Side-chain replacements in a nanobody designed against an AlpA family phage regulatory protein

The target was an AlpA family phage regulatory protein, represented by this sequence: MCHHLLSNSGFLRLHQIVGRAANPKTDNLAIPALIPVSRSTWWAGVRSGRYPKPVKLGERCTAWRVEDIRALIEATGKEVAP

The starting nanobody, numbered sequentially and not by an antibody scheme, was: QLQLVESGGGLVQAGGSMRLSCAASGSIIGEDMGWHRQAPGKQRELVAAIYDDKPEYDDSVKGRFTISRDNTKNTVYLQMNSLKVEDTAVYYCARSVDGNPYRADYWGQGTQVTVSS

Folding the sequences together gives this model.
């Protein structure tokens, strides 16, 4: 449904941001986290404005702009180091 | 159309335990399921969610509540221990969308849990 709308240069899906453990029952492969938080923490942050709002690319196709995730990671690093 | 029916609520003294059940009318394999609650005069809030067999909990219930599921019975459970008066609410079973435990496309009708001091 959503895979042909995504590219490595444009958008990231939820699992590409928060990661996913492998699950043989669903044939899911592990995906390392870019931002290692739970789904609940991620969506709470989206709701509060701590994390970027998603883009709806189609029915059941919610994703984030790579630029927004990159900016988030960069801002988090600068907050720690003067 | 998926139907969700909660059961197991009632009156319990503080410190007690209670188990809620949510029977689904169809398969819940691969679905994100959760429990929400609404106390009088408050908005509905997420209590617990289970995705890919991994539970997640609101901080107010962590360590006291356990969400689980039995896919062979199409049933989701909420085991509630060390209940407090502030846990008093209508508890709703839900199926989440977009991997977002705060959004649901199907809701049960709810079961009342009342915790007395």
């Amino acid at each position: 449904m959503c895979h042909h709308l995504l590219s490595n240069s444009g958008f990231l899906r939820l699992h590409q941001i928060v990661g996913r453990a492998a699950n043989p029952k669903t044939d899911n492969l592990a995906i390392p986290a870019l931002i290692p938080v739970s789904r609940s923490t991620w969506w709470a942050g989206v709701r509060s404005g701590r994390y970027p709002k998603p883009v709806k690319l189609g029915e059941r196709c919610t994703a984030w702009r790579v630029e927004d995730i990159r900016a988030l990671i960069e801002a988090t690093g600068k907050e720690v180091a003067p | 159309q998926l139907q969700l029916v909660e059961s197991g609520g009632g009156l319990v003294q503080a410190g007690g335990s209670m188990r809620l059940s949510c029977a689904a009318s169809g398969s819940i394999i691969g679905e994100d399921m959760g429990w929400h609650r609404q106390a009088p005069g408050k908005q509905r809030e997420l209590v617990a969610a289970i995705y890919d067999d991994k539970p997640e909990y609101d901080d107010s219930v962590k360590g006291r509540f356990t969400i689980s599921r039995d896919n062979t019975k199409n049933t989701v459970y909420l085991q509630m221990n060390s209940l407090k008066v502030e846990d008093t609410a209508v508890y709703y079973c839900a199926r989440s969308v977009d991997g977002n435990p705060y959004r649901a496309d199907y809701w049960g009708q709810g079961t009342q849990v009342t915790v007395s001091s």

All structures and changes in binding described here were predicted by computation, and none was measured.

The first candidate, S96F+A104P, came out ahead of the starting design in the prediction. Both positions lay in the binder's CDR3 loop, and neither held a steady contact with the target before or after replacement. The differences appeared elsewhere. Binder Tyr51 left target His15 and formed a hydrogen bond to target Ser40, binder Glu56 settled against target Ser38, and binder Pro101 lost its contact with Ser40. A bulky phenylalanine or a backbone-restricting proline may have altered how the loop sat, but their effects were not separated. This candidate became the template, the design on which further replacements were made.

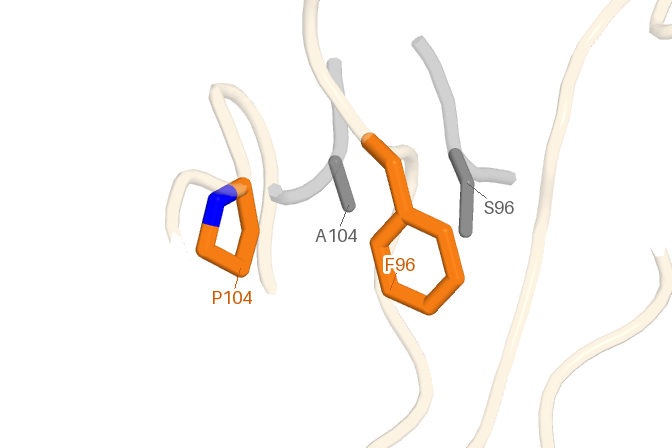
S96F+A104P, with old side chains in gray and new ones in orange; target residues, blue in close-ups, are too distant to appear here. Each close-up shows one of several predicted models, with close polar atoms joined by dashes; the text goes by what most predictions agree on, which may be fewer bonds.

Adding D52G+R103D gave a better predicted binder again. Asp52, in the binder's CDR2, had hydrogen-bonded to target Asn23 in the starting design, but it had no lasting contact in the template, and neither did the glycine. Position 103 in CDR3 made none as either arginine or aspartate. The pair added backbone freedom at one site and reversed a charge at the other, yet direct contacts did not explain the gain. Both replacements were carried forward.

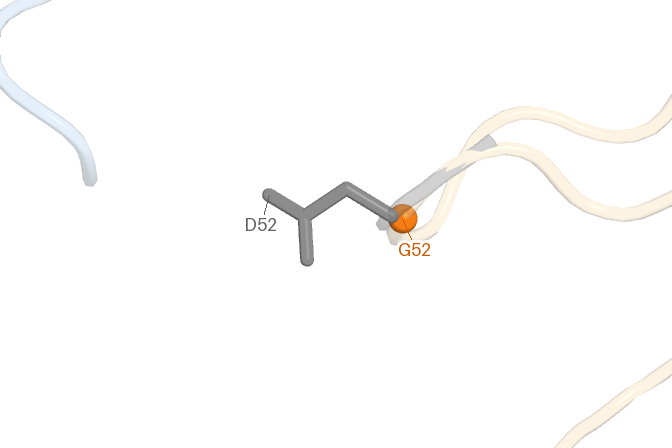
D52G in the binder, with no target residue near enough to be drawn.

With D98N, computed binding went down. Asp98 in the binder's CDR3 had formed a salt bridge with target Lys56, rested against Arg60 and Thr62, and hydrogen-bonded to Thr62. Asparagine kept the interactions with Thr62 but lost those with both basic residues. Because aspartate and asparagine are nearly the same size, the comparison suggested that negative charge was what suited this positive patch of the target. The template kept Asp98.

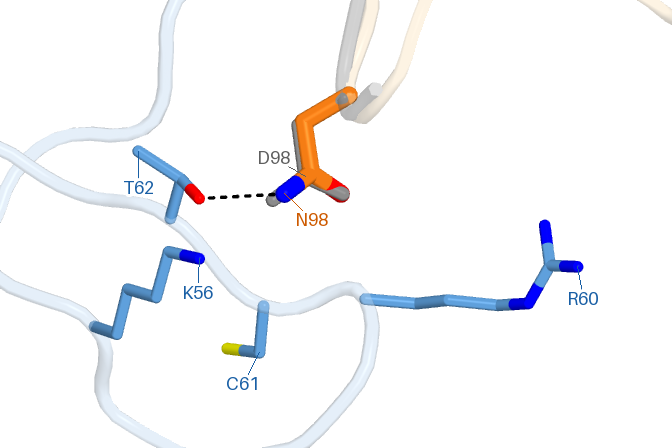
D98N beside target Lys56, Arg60, Cys61 and Thr62.

The candidate E56F+D98I ranked far lower than the template and could not be placed on the target with confidence. Binder Glu56, in CDR2, had hydrogen-bonded to target Ser40 and to the backbone of Arg39 and Ser40, while binder Asp98 had paired with target Lys56. Phenylalanine and isoleucine side chains can form neither kind of interaction. Removing both carboxylates probably cost the binder its polar anchors, although the share due to each was unknown.

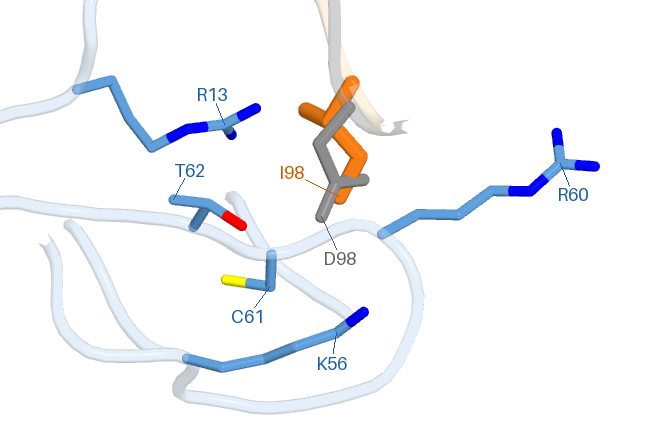
D98I, laid onto the template's pose, near target Arg13, Lys56, Arg60 and Thr62.

D98Q+G99I was also a far poorer predicted binder, with no reliable bound arrangement. Glutamine removed the charge that binder Asp98 had offered target Lys56. Next to it, binder Gly99 had made a backbone hydrogen bond to target Trp43. Having no side chain, glycine lets a backbone approach closely and turn tightly, and a branched isoleucine may have prevented this. Either replacement could have caused the decline.

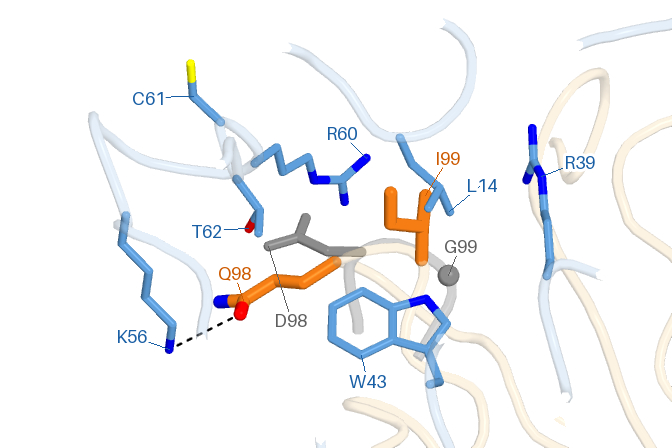
D98Q+G99I among target residues including Arg39, Trp43, Lys56 and Thr62.

The single replacement Y102L fell far behind in the prediction. Tyr102 in the binder's CDR3 had lain against Trp43, Ala44 and Arg47, along one face of a target helix. Leucine is hydrophobic too, but it is shorter and lacks a flat ring. The modelled complex was too uncertain to show its contacts, so the explanation remained an inference: this surface seemed to need the reach and shape of tyrosine, with nonpolar character alone being insufficient.

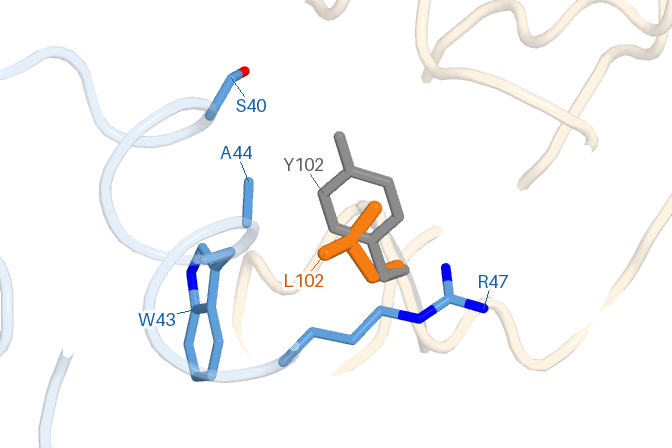
Y102L facing target Ser40, Trp43, Ala44 and Arg47.

Computed binding dropped sharply for Y51K+N100L. In the template, binder Tyr51 had leaned on target Arg39 and hydrogen-bonded to Ser40, and binder Asn100 had rested against target Trp43. Lysine would have put a positive charge beside the arginine in place of an aromatic ring, while leucine would have exchanged a compact amide for a bulkier nonpolar group. Repulsion and poor fit were both plausible, but no dependable structure emerged to distinguish them.

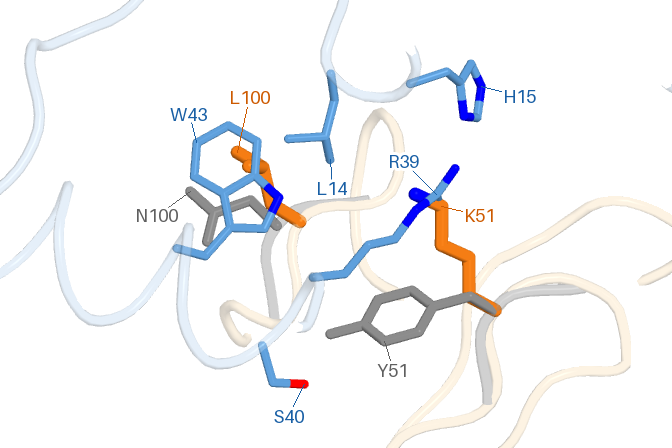
Y51K+N100L, superimposed on the template's pose, with target His15, Arg39, Ser40 and Trp43.

D32E+Y102R ranked far worse, and its position on the target was unresolved. Asp32 in the binder's CDR1 had formed a salt bridge with target Arg39; glutamate preserved the charge but lengthened the side chain. Arginine at binder position 102 removed the ring that had covered the helix and would have brought a like charge near target Arg47. The result agreed with that of Y102L, though a cost from Glu32 could not be excluded.

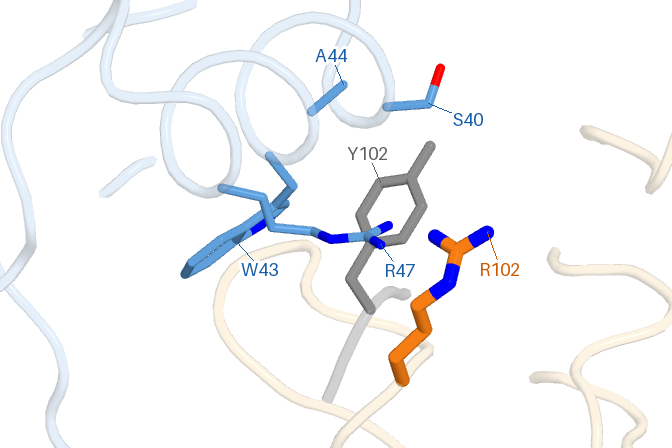
Y102R alongside target Ser40, Trp43, Ala44 and Arg47.

The pair Y51D+G99F came out far behind the template, again without a trustworthy model of the complex. An aspartate at binder position 51 might seem a natural partner for target Arg39, but it is much shorter than the tyrosine that had contacted both Arg39 and Ser40. Phenylalanine, meanwhile, added a large ring where the backbone of binder Gly99 had bonded to target Trp43. Lost reach, crowding or both may have been responsible.

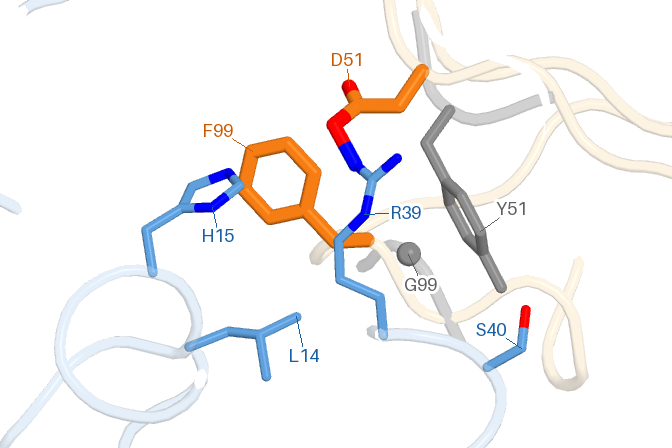
Y51D+G99F near target Leu14, His15, Arg39 and Ser40.

On its own, E56L made a far poorer predicted binder, for which no convincing placement was found. Binder Glu56 had hydrogen-bonded to the backbone of target Arg39 and Ser40, where a loop gave way to a helix. The first turn of a helix typically exposes backbone NH groups and carries a partial positive charge, making it a good site for a carboxylate. A leucine side chain cannot accept hydrogen bonds, which probably explained why this replacement alone was so costly.

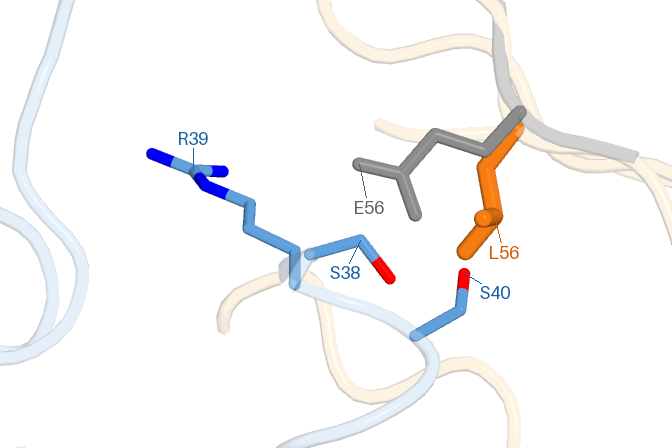
E56L, laid onto the template's pose, next to target Ser38, Arg39 and Ser40.

G99Y+P101A ranked much lower and yielded no well-defined complex. Both binder residues had engaged target Trp43, Gly99 through its backbone and Pro101 through close packing. Tyrosine added bulk at the first position, and alanine removed a constraining ring at the second, so the loop may have lost the shape that fitted the tryptophan. Every larger residue tried at position 99 fared badly, but always in the company of another replacement.

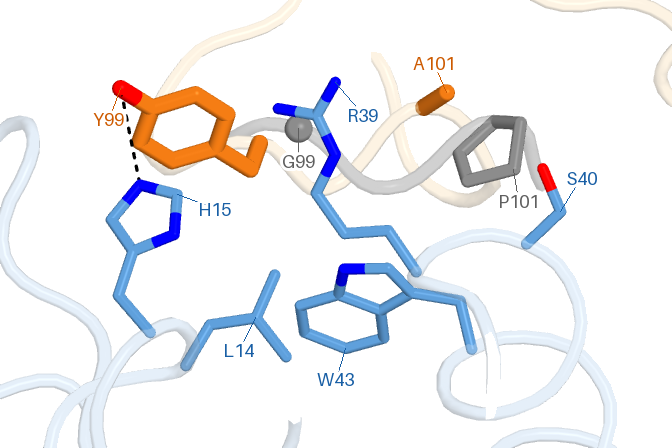
G99Y+P101A with target Leu14, His15, Arg39, Ser40 and Trp43.

For E56W+N100M, computed binding went down steeply, and the binding mode was left in doubt. Tryptophan could not accept the hydrogen bonds that binder Glu56 had made with target Arg39 and Ser40. Methionine put a longer, flexible chain where binder Asn100 had met target Trp43. Given the result with E56L, losing the glutamate may have been enough, so little could be concluded about the methionine.

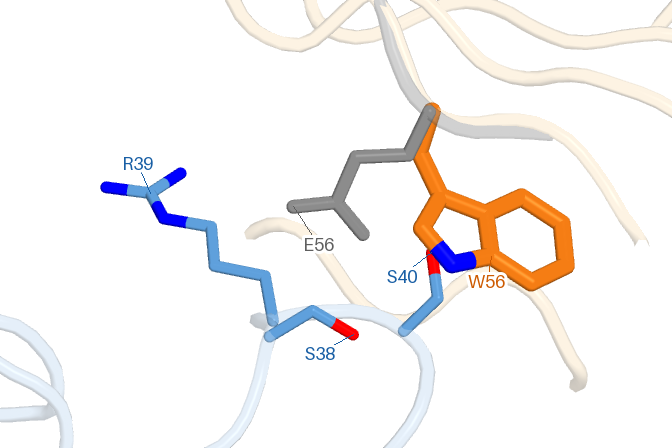
E56W, overlaid on the template's pose, beside target Ser38, Arg39 and Ser40.

The candidate D103R+P104A ranked about level with the template. It restored the starting residues at two CDR3 positions, neither of which held a steady target contact in either form. Elsewhere, binder Asp98 lost its hydrogen bond to target Thr62, with no evident net cost. The result hinted that the earlier gains did not depend strongly on Asp103 and Pro104, although opposing effects might have cancelled. The template stayed as it was.

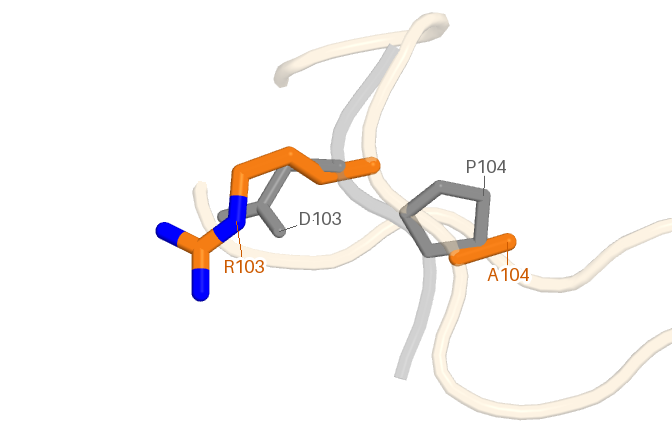
D103R+P104A in the binder, with no target residue within drawing distance.

V97R came out ahead in the prediction. Val97 in the binder's CDR3 had only grazed target Lys56, and arginine did no more, so its direct contacts did not account for the improvement. Nor would simple charge matching have suggested an arginine near a lysine. The longer, polar side chain may have suited an exposed position or influenced the neighbouring stretch of the loop. This candidate became the new template.

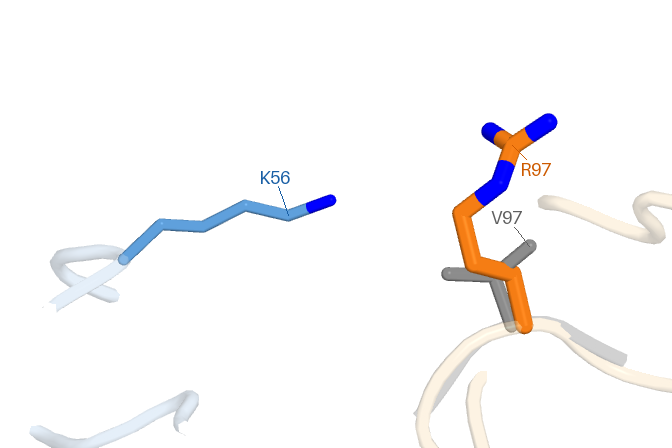
V97R in the vicinity of target Lys56.

Against that template, E56W+Y102W ranked far worse, with no credible fit to the target. Binder Glu56 had by then been hydrogen-bonding to target Ser38 as well as to Ser40 and the backbone of Arg39 and Ser40, and tryptophan could not reproduce this network. At binder position 102, tryptophan kept an aromatic surface for target Trp43, Ala44 and Arg47, but a larger one. Whether that ring would have been tolerated alone was obscured by the loss of Glu56.

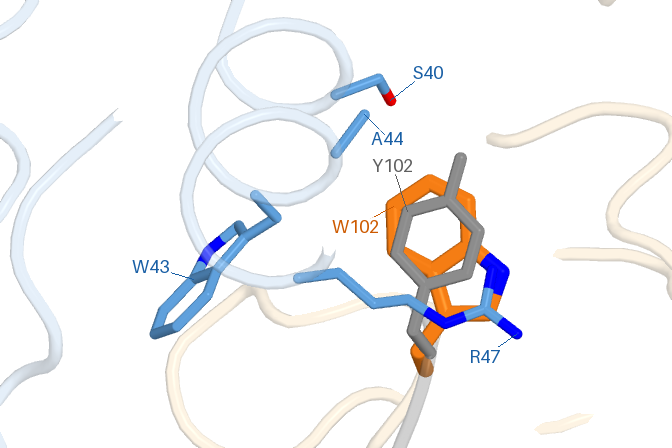
Y102W opposite target Ser40, Trp43, Ala44 and Arg47.

N100F+Y102V proved a much poorer predicted binder, and its contacts could not be assigned reliably. Binder Asn100 and Tyr102 had both touched target Trp43, with the tyrosine extending to Ala44 and Arg47. Valine, shorter even than leucine, was unlikely to span that surface. A new ring at position 100 did not rescue the pair and may itself have crowded the tryptophan.

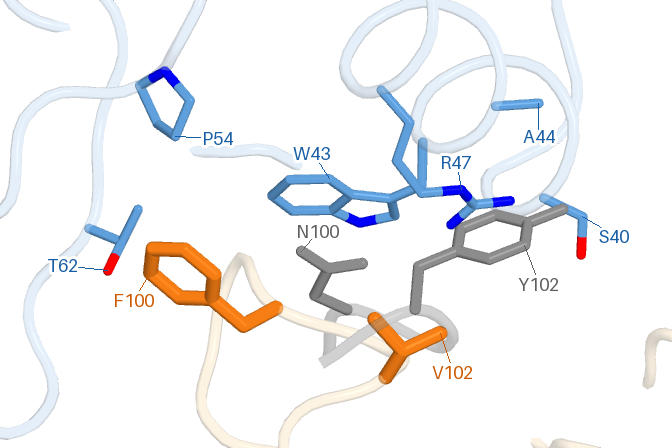
N100F+Y102V with target residues including Ser40, Trp43, Ala44 and Arg47.

With D103Y, the design ranked lower than the template. Neither aspartate nor tyrosine at this binder position made a persistent contact with the target, so the contacts offered no explanation. Loss of negative charge was a doubtful cause, since arginine had been tolerated here alongside P104A. An indirect effect of the aromatic ring on CDR3 was possible. Asp103 was retained.

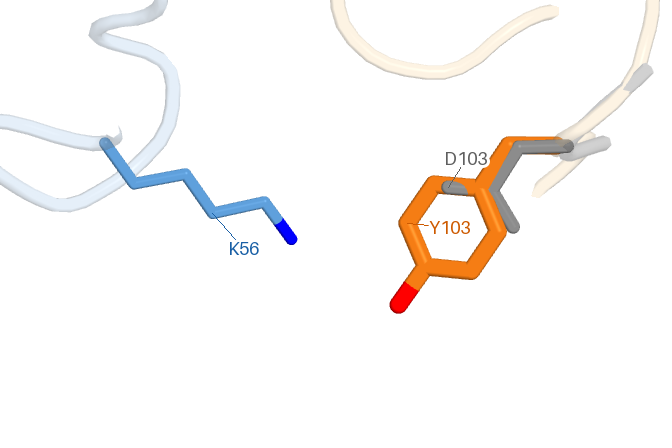
D103Y shown with target Lys56.

The best design overall therefore carried D52G+S96F+V97R+R103D+A104P. It was a far better predicted binder than the starting nanobody, although its interface was modelled with only moderate confidence.

Its sequence was: QLQLVESGGGLVQAGGSMRLSCAASGSIIGEDMGWHRQAPGKQRELVAAIYGDKPEYDDSVKGRFTISRDNTKNTVYLQMNSLKVEDTAVYYCARFRDGNPYDPDYWGQGTQVTVSS

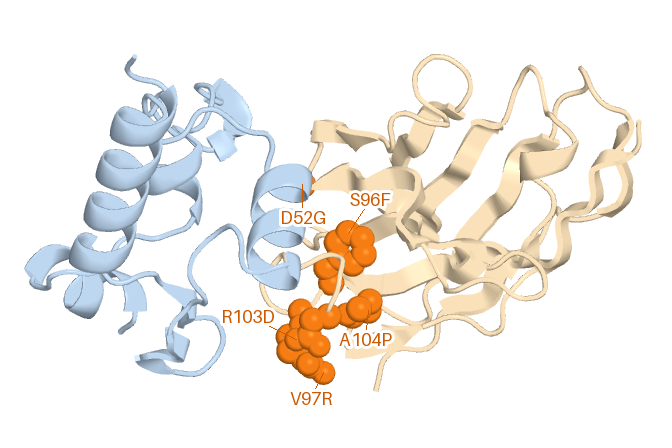
The whole final complex, with the target in pale blue, the binder in pale orange and the side chains that differ from the start as orange spheres.

Taken together, the predictions favored a binder that gripped the target helix from Arg39 to Arg47 and also reached the basic patch around target Lys56. Single replacements gave the clearest evidence for three binder positions. Position 56 called for a hydrogen-bond acceptor, here glutamate, at the start of the helix. Position 98 called for a negative charge, here aspartate, beside target Lys56 and Thr62. Position 102 called for the broad ring of tyrosine across target Trp43, Ala44 and Arg47. Paired replacements gave weaker support for keeping binder Tyr51 against target Arg39 and Ser40, and for keeping the binder's compact Gly99, Asn100 and Pro101 segment against target Trp43.

The predictions disfavored hydrophobic residues in place of Glu56, neutral residues in place of Asp98, smaller aliphatic residues in place of Tyr102, tyrosine at position 103 and, less certainly, bulk at position 99. All the predicted gains came from positions with little or no direct target contact at the time of replacement, so the favored course was to preserve the contacting side chains and vary the loop residues around them.